# An antibody Fv against human FDXACB1, variant by variant

The surface that concerns us lies on a domain of human ferredoxin-fold anticodon-binding domain-containing protein 1, FDXACB1. Our antibody covered a lysine-bearing loop, the start of the following helix and part of the neighboring strands. All the structures and binding effects here came from computation, and none was measured.

Target sequence: LYPPCYVHDVSFWIDQKKGFDELEFHTVARAVSQDTIISIQFLSRFQHPKTQQVSLCYRLTYQTCDKALTQQQVASMQSQFRKEIQQHLYVIPR

Starting Fv: VH: QVQLVQSGAEVKKPGATVKISCKVSGYTFTDYYMHWVQQAPGKGLEWMGRVDPEDGETKYDPKFQGRVTITADTSTDTAYMELSSLRSEDTAVYYCARDYYGDISYWRYFDYWGQGTLVTVSS VL: DIVMTQSPDSLAVSLGERATINCKSSQSVLYSSDNKNYLAWYQQKPGQPPKLLIYWASTRESGVPDRFSGSGSGTDFTLTISSLQAEDVAVYYCQQYWSTPTFGQGTKLEQL

Backbone model:
């Protein structure tokens, strides 16, 4: 019996002077999800043609081997993750 | 023309404090991080820390944490590096260096450097 | 910290000949998300600050002569001067910026 797998994307505007700390991004993901996020995949970079602002998009996969996750638990982790990256990484979630 | 002009050479005794200035011109001071790099005589380059002149945010290498203070004064377009509790091994040339702007990277390379300031620590 | 090791420590090359300087990092400096090598090369002449030559491992800074080229990926990098000129006598440093910046120990290039 396989536990359900949940996929959520996160996109955000970065501060180009401060830069984007990808290592801290992974660290925050691990901490918030207690290692439930098993995959973090870079999907895209977008530069807005008028403002020159840059956004990044990542795909997060939630799954465990040894306990069932509910959609509500994953949604809560995703919401907290969005708050944490805003606080720690100089980003503005979309 | 981008220029980073540092204050002159200093001679200090052990235990003293030195404060070096780096005055910029030719670009918007608040748009770029300012870094400080140590080069001891006959040695390579060692990164000390950086400041964002816009908001004062800093990061320091653990080797210098607790002894180094890096600041920026936007009214004079001048960055400062203060090193306290000087030791003889702090004898070095100190450089300010500007990093590159306009990339997504968190850490960067240095496109412009100050001329260097020799600090000699002797008893 | 990522340790940067250059080889050789010093090198003597005749004018017009090729000079090759190697730099090895203790871990990869290639980011998969943008497929870039976070490596720069600097030239430093006596009494002067370092001067940026190469960034992203192989991109030449504006105003740097074509005889300077950078190559390599991951952990192994090379700076090549295709035809040495007298003004190229200097110490050369590699620098990683994948994490907190660190520099190689330097390679002194002399005219033979």
């Amino acid at each position: 019996l396989y536990p359900p797998c949940y996929v959520h994307d996160v996109s955000f505007w970065i501060d180009q002077k401060k830069g984007f700390d990808e290592l801290e991004f992974h660290t925050v993901a691990r901490a918030v999800s207690q290692d439930t996020i098993i995959s973090i995949q870079f999907l895209s970079r977008f530069q807005h043609p008028k403002t020159q602002q840059v956004s990044l998009c990542y795909r997060l996969t939630y799954q465990t081997c040894d306990k069932a996750l509910t959609q509500q638990q994953v949604a809560s982790m995703q919401s907290q993750f969005r708050k944490e990256i805003q606080q720690h990484l100089y980003v503005i979630p979309r | 023309q981008v220029q980073l002009v540092q204050s002159g050479a200093e001679v200090k005794k052990p235990g003293a404090t030195v404060k070096i200035s780096c005055k910029v011109s030719g670009y918007t001071f608040t748009d770029y991080y300012m870094h400080w790099v140590q080069q001891a005589p006959g040695k390579g380059l060692e990164w000390m820390g950086r400041v964002d002149p816009e908001d004062g945010e800093t990061k320091y290498d653990p080797k210098f944490q607790g002894r180094v203070t890096i600041t920026a004064d936007t009214s004079t377009d001048t960055a400062y590096m203060e090193l306290s509790s000087l030791r003889s091994e702090d004898t070095a040339v100190y450089y300010c260096a500007r990093d590159y702007y306009g990339d997504i990277s968190y850490w960067r390379y240095f496109d412009y450097w100050g001329q260097g300031t020799l600090v000699t620590v002797s008893s | 910290d990522i340790v940067m090791t250059q080889s050789p420590d010093s090198l003597a090359v005749s004018l017009g000949e090729r000079a090759t300087i190697n730099c090895k990092s203790s871990q990869s400096v290639l980011y998969s998300s943008d497929n870039k090598n976070y490596l720069a090369w600097y030239q430093q002449k006596p009494g002067q600050p370092p001067k940026l030559l190469i960034y992203w491992a192989s991109t030449r800074e504006s105003g740097v002569p074509d005889r300077f080229s950078g190559s390599g990926s991951g952990t192994d990098f090379t700076l090549t001067i295709s035809s040495l000129q007298a003004e190229d006598v200097a110490v050369y440093y590699c620098q990683q910026y994948w994490s907190t910046p660190t520099f190689g120990q330097g390679t002194k290039l002399e005219q033979l």

Numbering runs sequentially along each chain, without an antibody scheme. Binder residues are marked VH or VL.

At the start, VH Asp52, Glu54, Asp55 and Glu57 in CDR-H2 formed a cluster of salt bridges around target Lys17 and Lys18. In CDR-H3, VH Ile104 and Tyr106 lay along target Ile14 and Gly19 through Asp21. The VL loops met target Glu22, Leu23 and Phe42. This Fv was our first running best.

## 1. VH T30W and VL Y31K

The variant with VH T30W and VL Y31K, set against the running best, was predicted to bind about equally well, and was not kept. VH position 30, in CDR-H1, retained its hydrogen bond to target Lys17, a backbone interaction open to either residue. In CDR-L1, VL Tyr31 had rested against target Glu22, whereas lysine only grazed it despite the opposite charge.

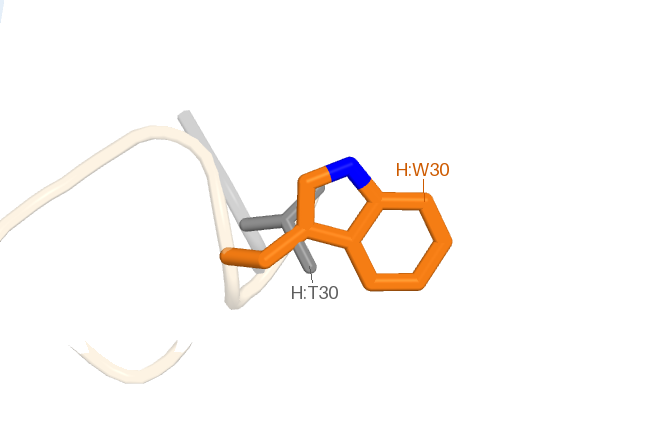
VH T30W, with the old side chain gray and the new one orange; target residues, blue in the close-ups, are too distant to appear here. These views use one predicted model apiece and draw its polar contacts as dashes; only those that persist from model to model count as bonds in the text.

## 2. VL Y97H and W98Y

With VL Y97H and W98Y in place, the modelled binder appeared to match the running best, which stayed. Both sat in CDR-L3, where position 97 made no lasting contact. VL Tyr98 kept tryptophan's packing against target Leu23 and added a hydrogen bond to Glu22, without evident net benefit.

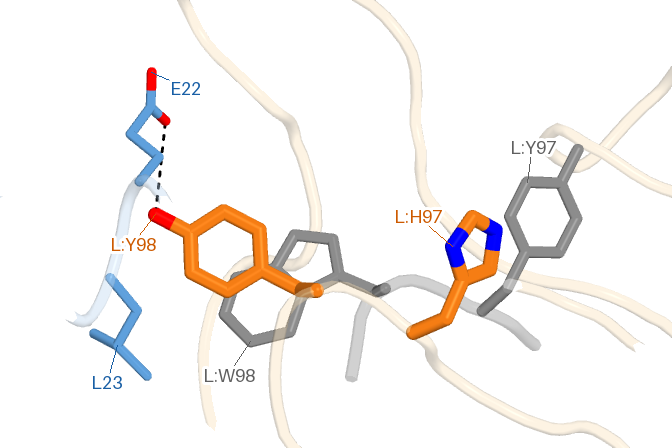
VL W98Y and Y97H, with target Glu22 and Leu23.

## 3. VL T59E and W98Y

For VL T59E with W98Y, the predicted effect on binding was unfavorable. VL position 59, in CDR-L2, had no stable contact before or after, and VL Tyr98 still leaned on target Leu23. The contacts did not explain this loss.

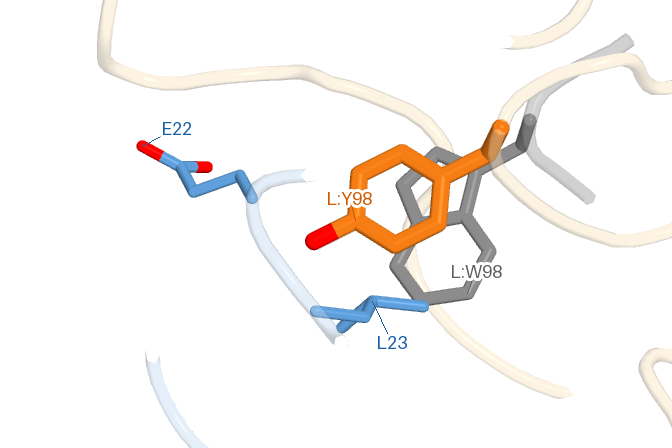
VL W98Y, with target Glu22 and Leu23.

## 4. VL W98Y and S99D

VL W98Y with S99D seemed to diminish predicted affinity. Previously, VL Trp98 had touched target Leu23, while VL Ser99 had no steady partner. The new complex could not be placed reliably, so we had no contacts to interpret, and the starting Fv remained the running best.

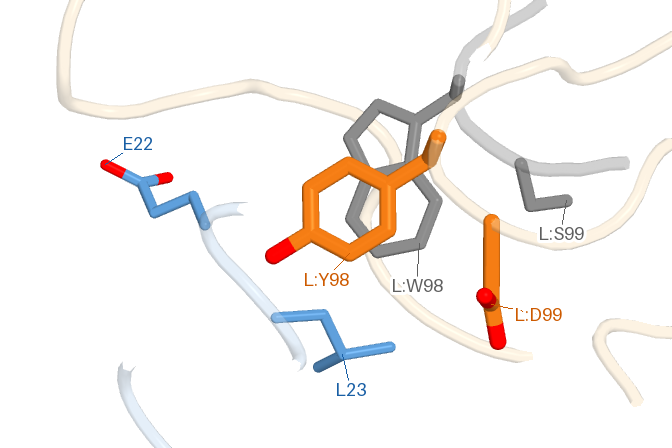
VL W98Y and S99D, with target Glu22 and Leu23.

## 5. VL S33L and W98Y

When the binder took on VL S33L and W98Y, its predicted engagement was enhanced, and both substitutions were carried forward. In CDR-L1, VL Ser33 had hydrogen-bonded to target Glu22 and touched Phe42. Leucine gave up that bond and nestled against both Phe20 and Phe42, while VL Tyr31 picked up a bond to Glu22. VL Tyr98 lacked tryptophan's contact with target Leu23. Covering aromatic rings with a nonpolar side chain plausibly helped, although leucine was not tested alone.

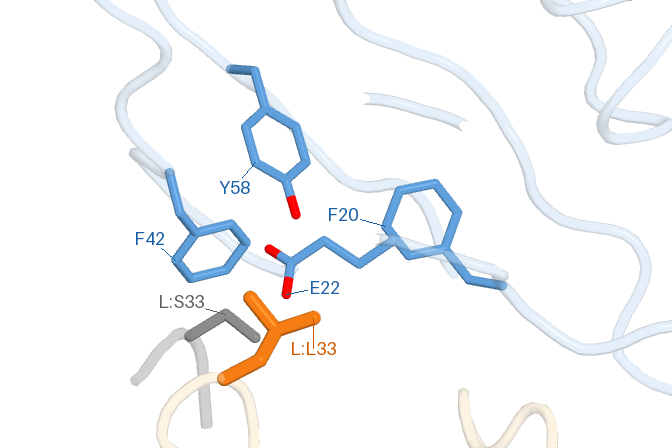
VL S33L, with target Phe20, Glu22, Phe42 and Tyr58.

## 6. VL S32T and L33S

The VL S32T and L33S variant, set against the new running best, was a weaker predicted binder. VL Thr32 hydrogen-bonded to target Glu22, where serine had made no steady contact. But VL Ser33 lost leucine's reach to target Phe20, and VL Tyr31 lost its bond to Glu22. The new polar contacts apparently did not repay those losses.

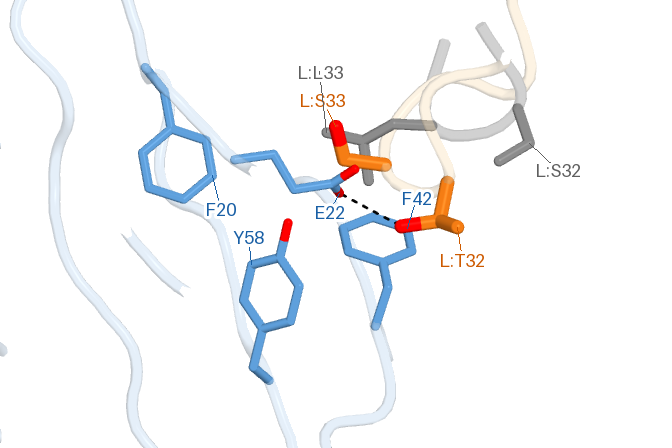
VL L33S and S32T, with target Phe20, Glu22 and Phe42.

## 7. VL L33S and N35E

With VL L33S and N35E in place, the modelled binder appeared to underperform the running best. VL position 35 engaged the target in neither form. VL Ser33 made a backbone hydrogen bond to target Glu22 and still touched Phe42, but again missed Phe20, reinforcing the suspicion that serine served this patch less well than leucine.

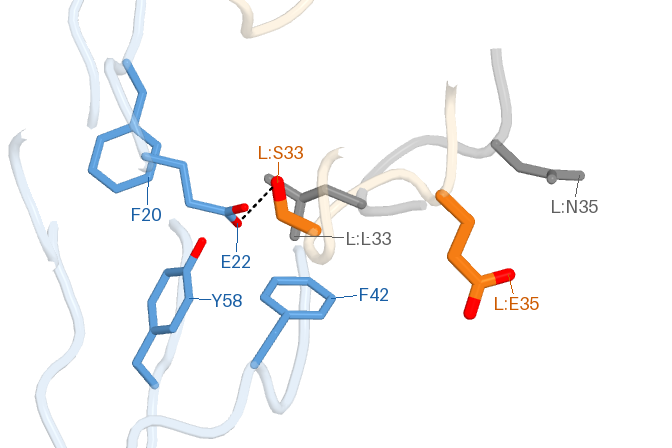
VL L33S and N35E, with target Phe20, Glu22 and Phe42.

## 8. VL L33P and W56Y

For VL L33P with W56Y, the predicted effect was strongly favorable, and this became the running best. Where leucine had met target Phe20 and Phe42, VL Pro33 met Phe42 and Leu56, both on strands. VL position 56, in CDR-L2, had no steady contact either way.

The change reached VH too. VH Ile104 gained packing against target Arg45, and VH Tyr106 a backbone hydrogen bond with Phe20, while some contacts to target Gln16, Lys18 and Glu22 disappeared. Proline is compact and restricts its backbone, so it may have shaped CDR-L1 for a better fit, but this variant could not apportion the credit.

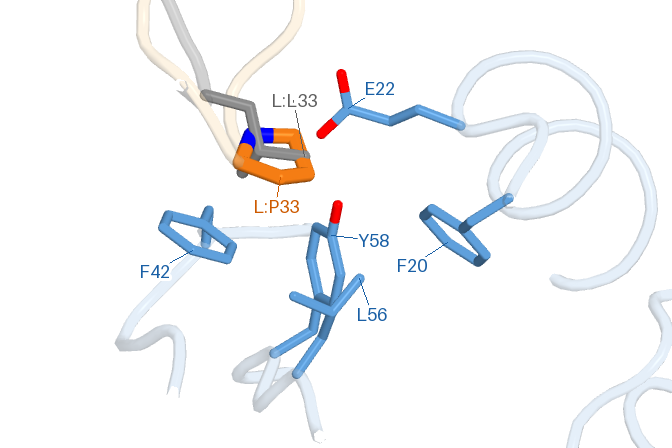
VL L33P, with target Phe20, Phe42 and Leu56.

## 9. VL P33F and Y56W

VL P33F with Y56W seemed to diminish predicted affinity sharply. VL Phe33 touched target Glu22 and Phe42 but lost Leu56, and VL Trp56 found no partner. The recent gains of VH Ile104 at target Arg45 and VH Tyr106 at Phe20 also vanished. Hydrophobicity alone was apparently insufficient, though the reversion at VL position 56 may have contributed.

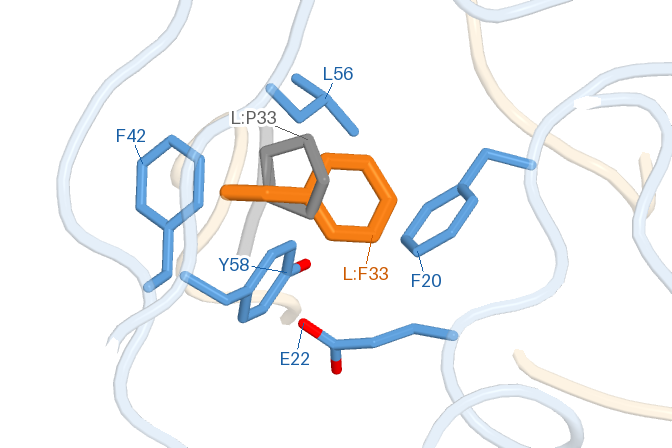
VL P33F, with target Glu22, Phe42 and Leu56.

## 10. VL P33E

When the binder took on VL P33E alone, its predicted engagement was severely impaired. Glutamate kept the packing against target Phe42 and Leu56 and even hydrogen-bonded to Tyr58, but it brought a negative charge close to target Glu22. VH Ile104 also lost target Arg45 and Val54. Because VL Tyr56 remained, we learned that position 33 mattered in itself, probably through charge repulsion, lost rigidity or both.

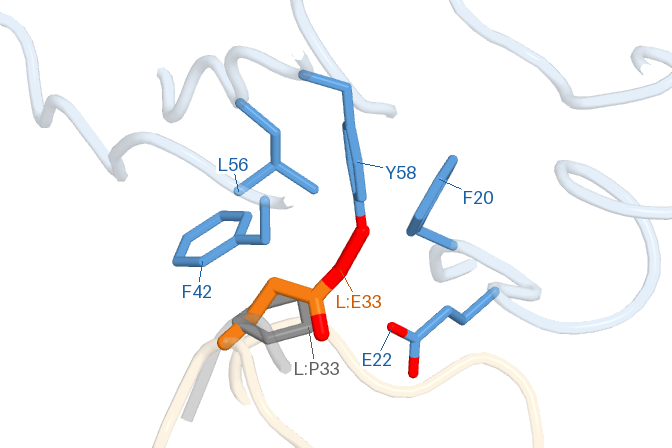
VL P33E, with target Glu22, Phe42, Leu56 and Tyr58.

## 11. VL P33S, N35D and Y56W

The VL P33S, N35D and Y56W variant, set against the running best, was a far weaker predicted binder. VL Ser33 held target Phe42 but not Leu56, and the other substituted positions still had no stable contacts. Once more, VH Ile104 left target Arg45 as proline departed, suggesting that CDR-L1 influenced how the whole Fv sat.

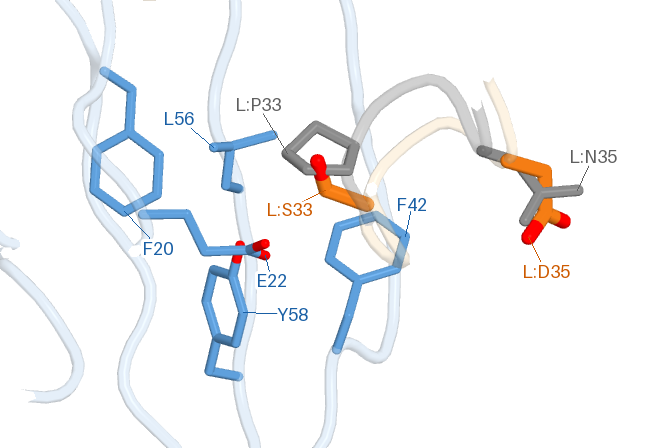
VL P33S and N35D, with target Phe20, Phe42 and Leu56.

## 12. VH G102P

With VH G102P in place, the modelled binder appeared to match the running best, and glycine was retained. Neither residue made steady contact from this CDR-H3 position. Stiffening the backbone here seemed tolerated but unrewarded.

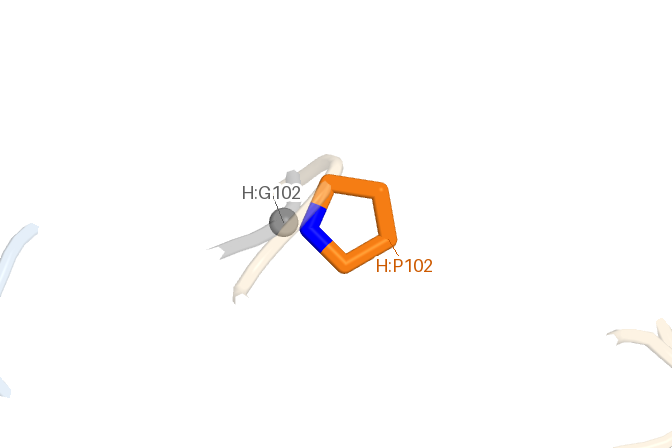
VH G102P, with no target residue near enough to draw.

## 13. VL S32H, S99G and T100H

For VL S32H, S99G and T100H together, the predicted effect was slightly favorable, and all three were carried forward. By now, VL Ser32 was hydrogen-bonding to target Glu22 and touching Phe42. Histidine preserved these interactions and added packing against Glu22. In CDR-L3, VL Gly99 largely gave up serine's contact with target Leu23, and position 100 stayed unengaged. The histidine ring at position 32 offered a plausible, unproven source of the small gain.

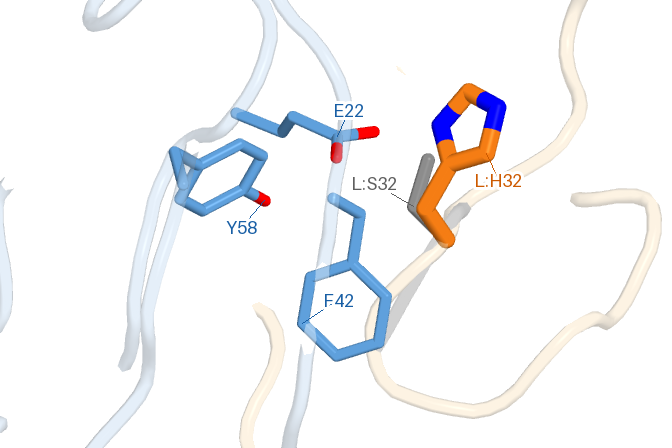
VL S32H, with target Glu22, Phe42 and Tyr58.

## 14. VH Y101F, VH G102P and VL H32S

VH Y101F and G102P with VL H32S seemed to diminish predicted affinity slightly. VH Phe101 only brushed target Lys17, against which tyrosine had rested, and VH Pro102 again made no steady contact. VL Ser32 kept the hydrogen bonding to target Glu22 but lost histidine's packing there. Either loss could have been responsible.

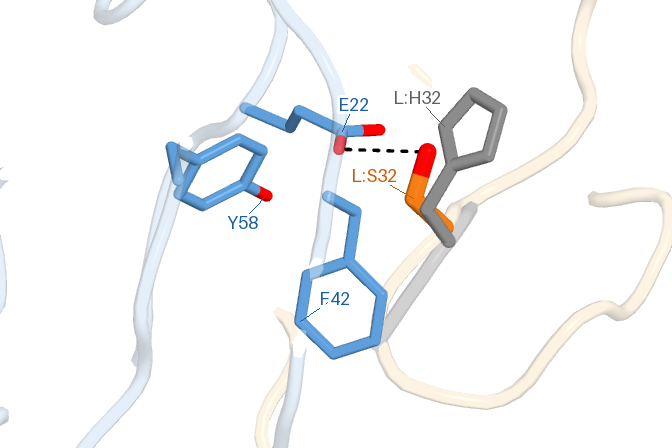
VL H32S, with target Glu22, Phe42 and Tyr58.

## 15. VH E57W, VL P33E and VL G99W

When the binder took on VH E57W with VL P33E and G99W, its predicted engagement was greatly impaired. No trustworthy arrangement emerged, so we could consider only what was replaced. VH Glu57 had formed a salt bridge with target Lys18 and a hydrogen bond with Tyr90. VL Pro33 had contacted target Phe20, Phe42, Arg45 and Leu56, while VL Gly99 had scarcely reached Leu23. P33E had already been costly alone, leaving the tryptophans' share unknown.

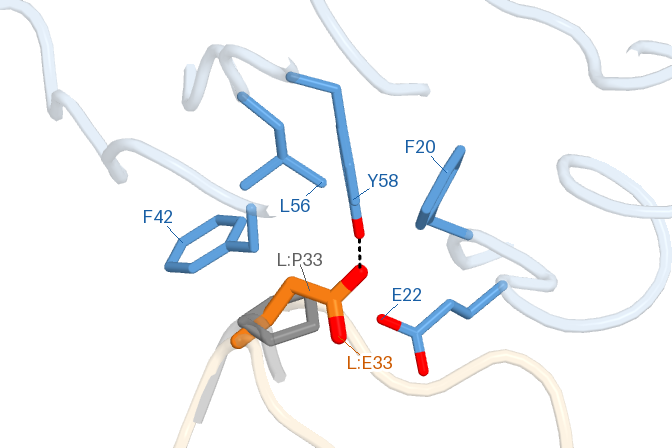
VL P33E, with target Phe20, Glu22, Phe42 and Leu56.

## The resulting Fv and what this target wants

The overall best was variant 13, predicted to bind far better than the start. It carried VL S32H, S33P, W56Y, W98Y, S99G and T100H, with VH unchanged.

Final Fv: VH: QVQLVQSGAEVKKPGATVKISCKVSGYTFTDYYMHWVQQAPGKGLEWMGRVDPEDGETKYDPKFQGRVTITADTSTDTAYMELSSLRSEDTAVYYCARDYYGDISYWRYFDYWGQGTLVTVSS VL: DIVMTQSPDSLAVSLGERATINCKSSQSVLYHPDNKNYLAWYQQKPGQPPKLLIYYASTRESGVPDRFSGSGSGTDFTLTISSLQAEDVAVYYCQQYYGHPTFGQGTKLEQL

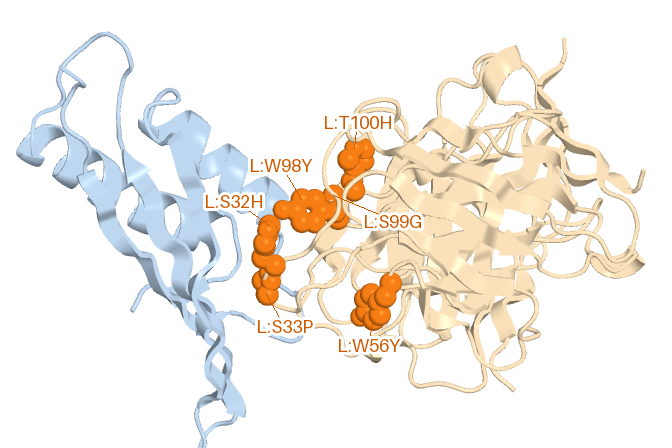
The whole final complex, with the target pale blue, the binder pale orange and side chains that differ from the start as orange spheres.

The favored models kept acidic side chains at VH 52, 54, 55 and 57 around target Lys17 and Lys18. They also kept VH Ile104 and Tyr106, which combined nonpolar packing with backbone hydrogen bonds to target Phe20. None of these positions was varied alone, so their importance was inferred from their contacts.

The clearest predicted preference was for proline at VL 33, compact and nonpolar against target Phe20, Phe42 and Leu56, though it was always accompanied by VL Tyr56. Around target Glu22, the best model placed rings capable of hydrogen bonding: VL Tyr31, His32 and Tyr98. Support for the histidine was modest, and Tyr98 showed no consistent benefit.

Above all, the predictions argued against glutamate at VL 33, beside target Glu22. Variants that put serine or bulky phenylalanine there also fared poorly. On this surface, they favored preserving the close nonpolar fit over trading it for extra hydrogen bonds.